Mutating a minibinder against a DUF1579 protein

The target is a DUF1579 domain-containing protein.

Target sequence: MAQDHLAASSPLPEHARLSAFAGEWDGEEMVFPSRWTAGGPATSRTVARMDLNGFYLIQDSVQMRDGKQVFATHGLFTYDRDDRTYKLFWYDSLGYTPPSPASGGWVGNTLTLVRGSLRGNARHVYEIINEDSYSLKIQFSPDAEGWADVLTGVYRRIH

Starting binder sequence: MRGVSREELRRAFREAMEKPWFQDRLFRLQARIFRDHFIMQAVNALDDDELFDLFIDFYEELDPDDPDYELVVDLFEEFFDKFVRGR

Folding the sequences together gives this model.
Amino acid sequence: MAQDHLAASSPLPEHARLSAFAGEWDGEEMVFPSRWTAGGPATSRTVARMDLNGFYLIQDSVQMRDGKQVFATHGLFTYDRDDRTYKLFWYDSLGYTPPSPASGGWVGNTLTLVRGSLRGNARHVYEIINEDSYSLKIQFSPDAEGWADVLTGVYRRIH
Amino acid sequence: MRGVSREELRRAFREAMEKPWFQDRLFRLQARIFRDHFIMQAVNALDDDELFDLFIDFYEELDPDDPDYELVVDLFEEFFDKFVRGR
Repeated sequence: MAQDHLAASSPLPEHARLSAFAGEWDGEEMVFPSRWTAGGPATSRTVARMDLNGFYLIQDSVQMRDGKQVFATHGLFTYDRDDRTYKLFWYDSLGYTPPSPASGGWVGNTLTLVRGSLRGNARHVYEIINEDSYSLKIQFSPDAEGWADVLTGVYRRIH
Repeated sequence: MRGVSREELRRAFREAMEKPWFQDRLFRLQARIFRDHFIMQAVNALDDDELFDLFIDFYEELDPDDPDYELVVDLFEEFFDKFVRGR
């Protein structure tokens, strides 16, 4: 049998709170324009589950525009008990390798996760609307003072 | 740059951004230093003046020990040479 501390290691209520995002979700999204896209509406499908003994929410999402898949992500959410913050490890279908996770926490029903650097700051802002819906804003700020939207979305649970 | 105003540099940058080779080089630098799709999208939503201001401030504050130092300096030296000093 494995050592007792491995068997006794259990997720905290903070880990369990991530289960609010578990399930299958249809997203209605807005992509903000840039030099390479005019922006506009998109849709998404997200599947997420609590996994790894309940320590992680594993999230997979696909974005569709004009009937075609244009972007996909794989996210790992957890709670870091050592520094008492939530972490988001985020990967995409464009092959970027972010050097660090985003981190943050809840204020009310809003989970905010920030990845900051001298090069600028990105944040993911998740708001629980009710049991069957949440919203997301992905935002950028060069100095963490004012935040511009990059993507917004509202997600509704599929039953 | 002694004797060149910030506004003169912005005008030179707008000229540089009309050149596909410069846009491509700046994009490659951005991808290297930001390493994040959403940050890249946001930065490329800035207009030319805003984008210049972001990068000139980054250049002016850049630590020589930064692993991207040589790439950033090389880009800015070419910009200055081709569009500011060389006309």

All structures and outcomes here come from computational prediction, not from experimental measurement.

Q: What does D36E do to the starting binder?

A: It is predicted to be damaging. The binder's Asp36, in the loop before helix 3, forms a salt bridge with the target's Arg115. Glutamate keeps the charge, yet the complex no longer models reliably, suggesting that side-chain length matters too.

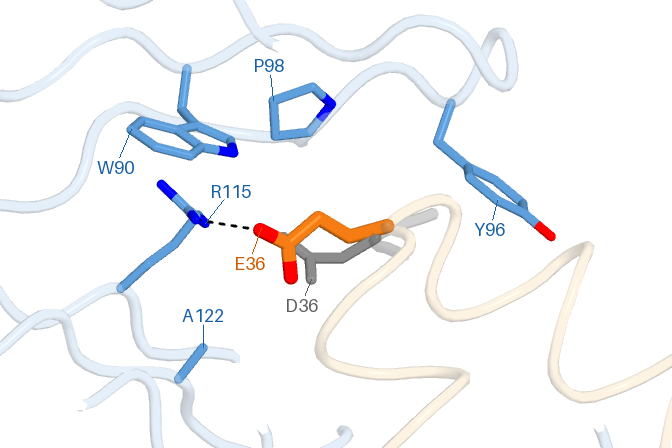
D36E near the target's Arg115, with the old side chain gray, the new one orange and target residues blue. These views use one predicted model apiece and draw its polar contacts as dashes; only those that persist from model to model count as bonds in the text.

Q: What about R35Q+A42M?

A: The prediction is that this pair is damaging. The binder's loop residue Arg35 grazes the target's Tyr96, Thr97 and Pro98, while Ala42 in helix 3 rests on the target's Phe140. The new design has no dependable placement. Methionine may crowd Phe140, though the lost charge could also matter.

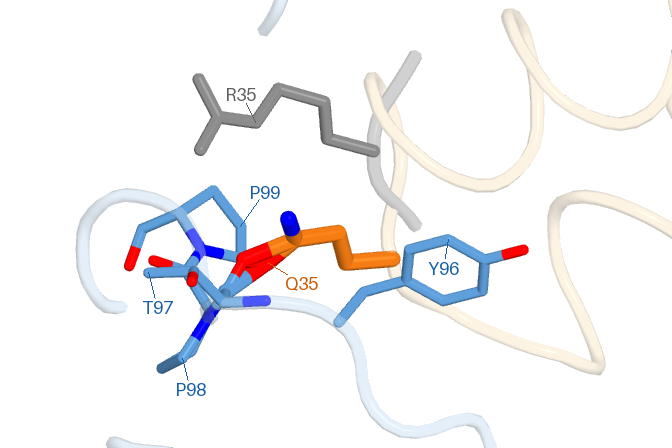
R35Q beside the target's Tyr96, Thr97 and Pro98.

Q: How does F27L+M40R fare?

A: It is predicted to be damaging. The binder's Phe27 (helix 2) and Met40 (helix 3) both lean on the target's Trp36, and Met40 also meets Tyr96. Removing a ring and adding a charge may disturb this aromatic patch, but the resulting pose is too uncertain to tell.

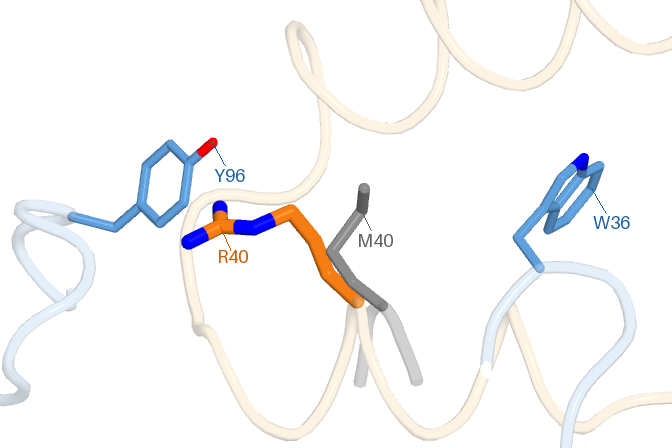
M40R with the target's Trp36 and Tyr96.

Q: What happens with H37Y+F38M?

A: This design is predicted to be severely damaging, with no credible pose. In binder helix 3, His37 contacts the target's Phe71, Leu94 and Tyr96, and Phe38 lies against Phe71, Trp90, Ile138 and Val150. Flexible methionine may fill that hydrophobic pocket poorly, although tyrosine's effect cannot be separated out.

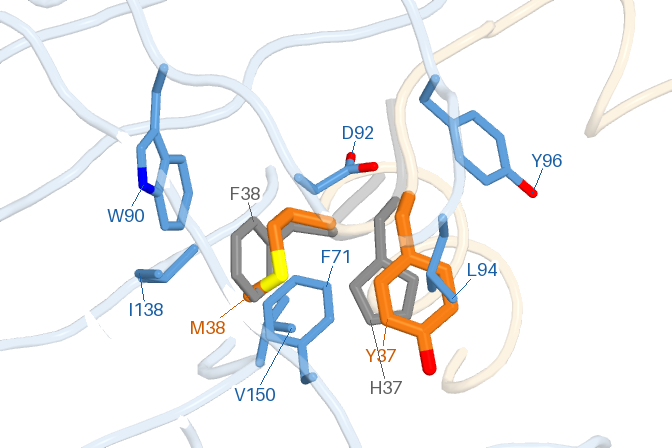
H37Y+F38M among the target's Phe71, Trp90, Leu94 and Tyr96.

Q: And I39M?

A: It is predicted to be tolerated, with essentially no change. The binder's Ile39, in helix 3, sits against the target's Ala122 and Phe140. Methionine keeps those contacts and reaches Asn121, so the site seems to accept either hydrophobic shape. The mutation is not kept.

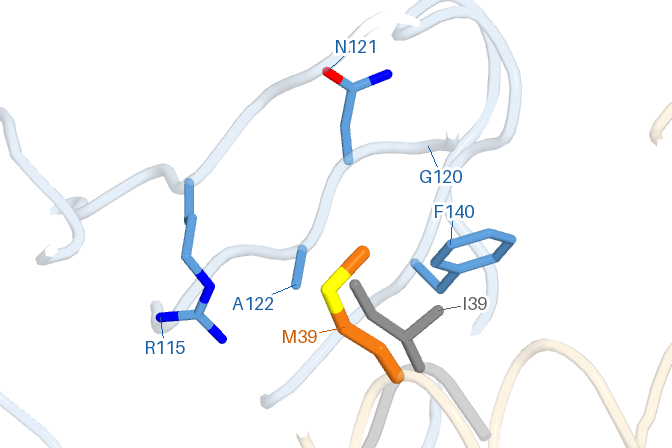
I39M beside the target's Asn121, Ala122 and Phe140.

Q: What comes of F27I+F38G?

A: The pair is predicted to be highly damaging. The binder gives up the ring touching the target's Trp36 and the ring between Phe71, Trp90, Ile138 and Val150. No trustworthy complex emerges, plausibly because so much hydrophobic surface is gone.

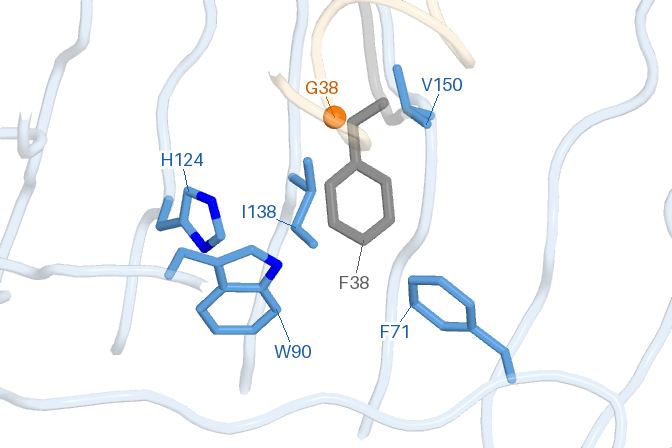
F38G with the target's Phe71, Trp90, Ile138 and Val150.

Q: How about D36E+M40Q?

A: Together they are predicted to be damaging, and the docking is uncertain. The binder's acid facing the target's Arg115 is lengthened, and a polar amide replaces the methionine against Trp36 and Tyr96. D36E alone already sets the design back, so this says little about glutamine.

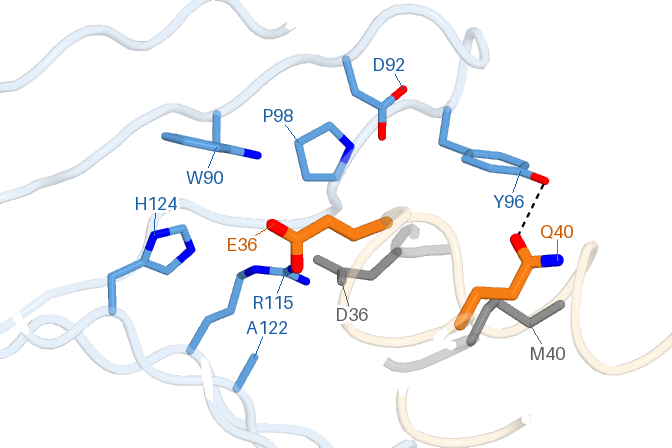
D36E+M40Q near the target's Tyr96 and Arg115.

Q: What is the effect of Q30V+L51E?

A: A strongly damaging effect is predicted. The binder's Gln30 (helix 2) only brushes the target's Trp36, and Leu51 (helix 4) only brushes the target's Arg35. Such light contacts do not explain why the pose becomes unreliable. The mutations might unsettle the binder's own helices.

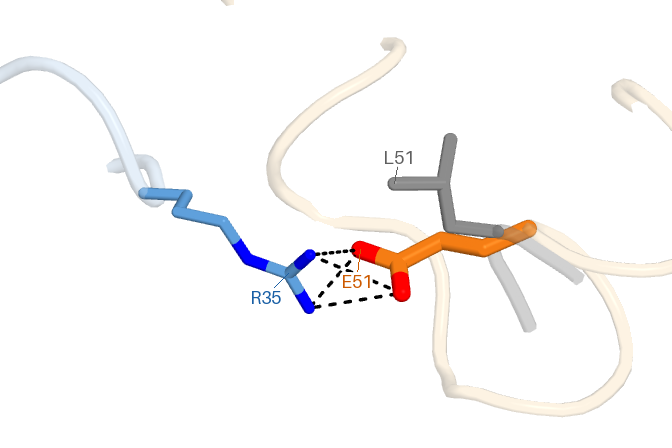
L51E near the target's Arg35.

Q: What does A31W do?

A: It is predicted to be damaging. Ala31, in binder helix 2, has only a glancing contact with the target's Tyr96. Tryptophan could in principle stack there, but no convincing arrangement appears, perhaps for lack of room.

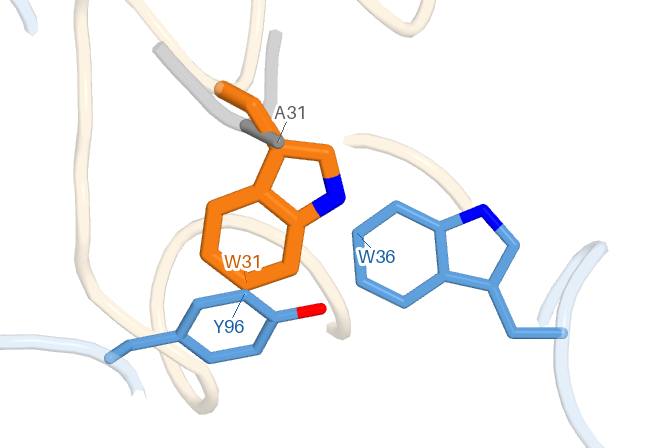
A31W beside the target's Trp36 and Tyr96.

Q: How does N44D turn out?

A: This mutation is predicted to be damaging. The binder's Asn44, in helix 3, lies against the target's Arg35 and Trp36 and makes a backbone-to-backbone hydrogen bond with that arginine. Aspartate looks complementary, yet leaves the placement in doubt. The neutral amide may suit this close approach better.

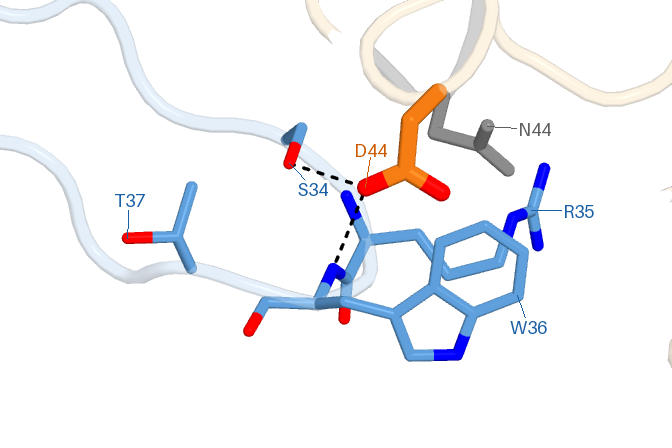
N44D with the target's Ser34, Arg35 and Trp36.

Q: What about F38G by itself?

A: It is predicted to be damaging, and the complex again models unreliably. Glycine leaves nothing to fill the target's pocket around Phe71 and Trp90, and may also loosen binder helix 3. The setback is smaller than with F27I+F38G, suggesting that F27I added a cost there.

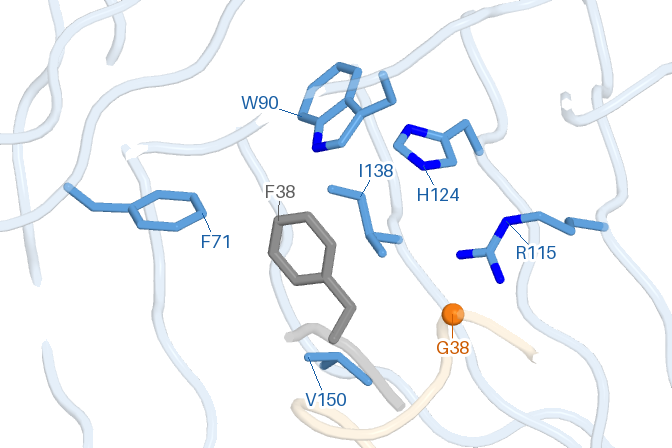
F38G laid onto the earlier design's pose, near the target's Phe71, Trp90, Ile138 and Val150.

Q: What follows from M17F+N44R?

A: The combination is predicted to be damaging, with no well-defined pose. Met17, in binder helix 1, just reaches the target's Arg35, which the binder's Asn44 also contacts. Both replacements are bulkier, and the new arginine could repel the target's. Neither can be blamed alone.

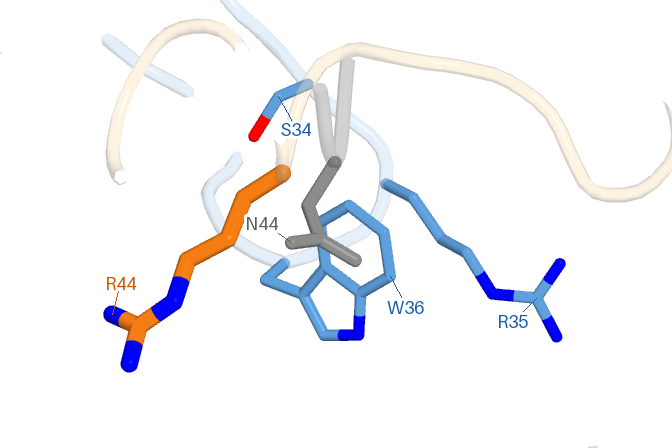
N44R with the target's Ser34, Arg35 and Trp36.

Q: How does M40Y fare?

A: It is predicted to be very damaging. The binder's Met40 fits against the target's Trp36 and Tyr96, whereas the tyrosine design cannot be placed with confidence. Taken with the arginine and glutamine designs, this suggests a site suited to a flexible, nonpolar side chain.

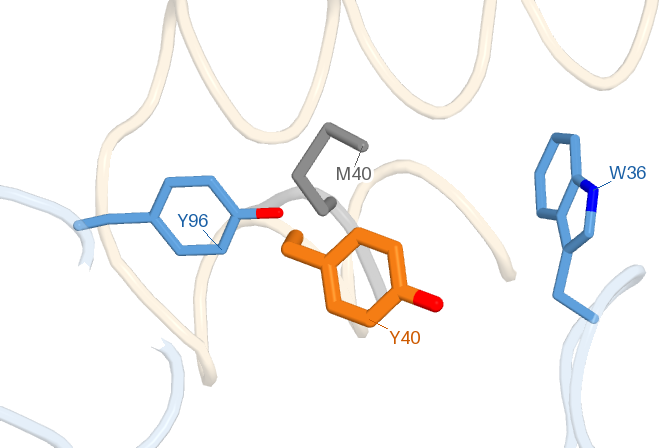
M40Y with the target's Trp36 and Tyr96.

Q: What happens with Q30L+H37F?

A: The pair is predicted to be advantageous and replaces the starting binder as the best design so far. The binder's Phe37 keeps histidine's contacts with the target's Phe71, Leu94 and Tyr96 and adds Trp36, while Leu30 has no consistent target contact. A nonpolar ring plausibly suits this patch, though neither mutation is tested alone.

Nearby, the binder's Phe27 shifts from the target's Trp36 to Arg35, Phe34 gains Gly120, and Phe38 trades Val150 for His124. The binder's Asp68 loses its salt bridge to the target's Arg119.

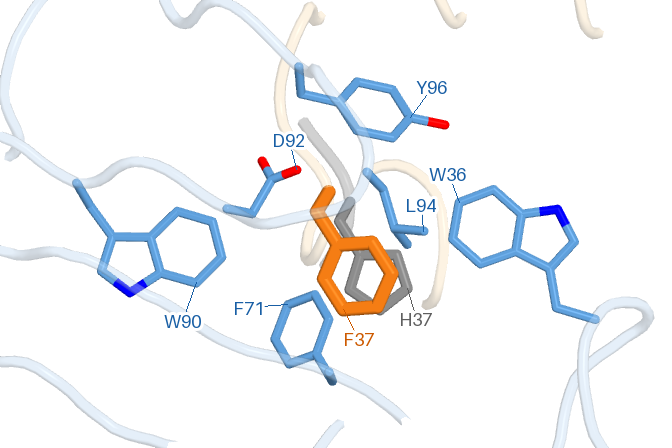
H37F among the target's Trp36, Phe71, Leu94 and Tyr96.

Q: What does F38P do to this new design?

A: It is predicted to be severely damaging. Proline retains the contact with the target's Trp90 but loses Phe71, His124 and Ile138. The binder's Ile39 also leaves the target's Ala122 and Phe140, and Gln41 loses its hydrogen bond to the Val150 backbone. The missing ring, perhaps with a distorted helix, seems to unseat the neighbours too.

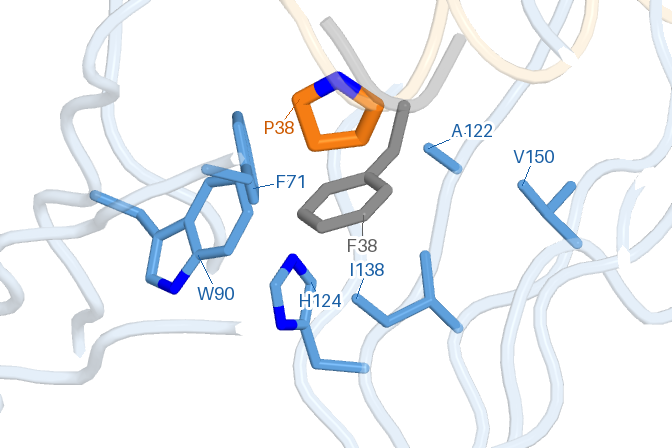
F38P with the target's Phe71, Trp90, His124 and Ile138.

Q: And F27K+D36E?

A: Against the best design so far, this is predicted to be highly damaging, with an unreliable pose. Lysine brings a positive charge to where the binder's Phe27 meets the target's Arg35, and glutamate again lengthens the partner of the target's Arg115. Repulsion may compound a poorly fitting salt bridge.

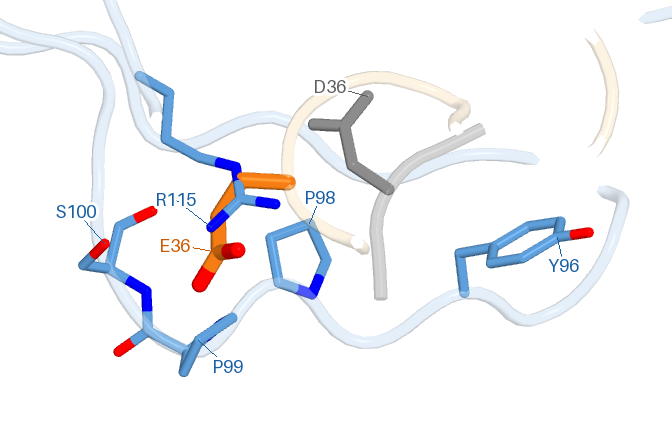
D36E laid onto the earlier design's pose, near the target's Pro98 and Arg115.

Q: What is the effect of A42G?

A: It is predicted to be strongly advantageous, giving a new best design so far. The binder's Ala42 pressed on the target's Phe140, whereas glycine only skims Phe140 and Val150. The binder's Phe38 regains Val150 and leaves His124. Glycine usually destabilizes helices, but losing the methyl group may let helix 3 settle better, which also fits the setback in the design carrying A42M.

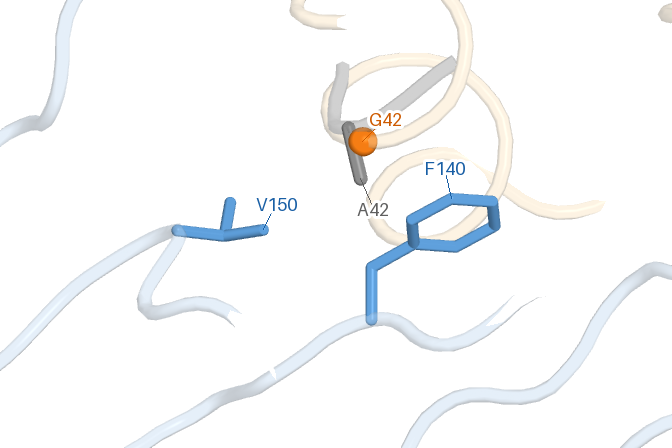
A42G beside the target's Phe140 and Val150.

Q: How does F34Y turn out?

A: It is predicted to be tolerated, leaving the design about level. The binder's Phe34, in helix 2, rests on the target's Arg119 and Gly120. Tyrosine keeps both contacts and adds hydrogen bonds to the backbone of Leu118 and Arg119. These may merely replace bonds to water, and the mutation is not kept.

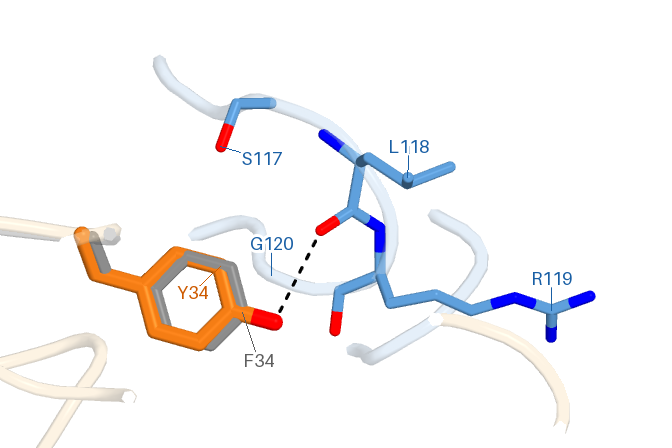
F34Y with the target's Leu118, Arg119 and Gly120.

The best design overall carries Q30L+H37F+A42G. It is predicted to be far better than the start, with a confidently modelled interface.

Final binder sequence: MRGVSREELRRAFREAMEKPWFQDRLFRLLARIFRDFFIMQGVNALDDDELFDLFIDFYEELDPDDPDYELVVDLFEEFFDKFVRGR

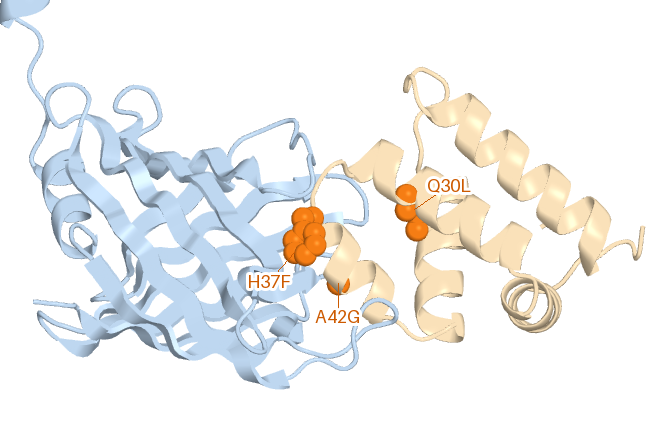
The final complex, with the target pale blue, the binder pale orange and the side chains that differ from the start as orange spheres.

The predictions favor a binder that lays helix 3 across the target's hydrophobic strands. They favor phenylalanine at binder position 38 for the pocket of Phe71, Trp90, Ile138 and Val150, and probably at 37, with leucine at 30, for the patch of Trp36, Leu94 and Tyr96. Position 39 takes isoleucine or methionine against the target's Phe140, position 40 suits methionine against Trp36, and position 42 does best as glycine.

Around this core, the predictions favor the binder's short Asp36 opposite the target's Arg115, neutral Asn44 against the target's Arg35 and Trp36, and either phenylalanine or tyrosine at 34. The final model also pairs the binder's Asp48 and Asp57 with the target's Arg35 and Arg119, though neither acid is varied. The changes to avoid are removing the ring at 38, lengthening the acid at 36, placing a large ring at 31 or 40, charging position 44 and, less certainly, replacing Phe27 or enlarging position 42.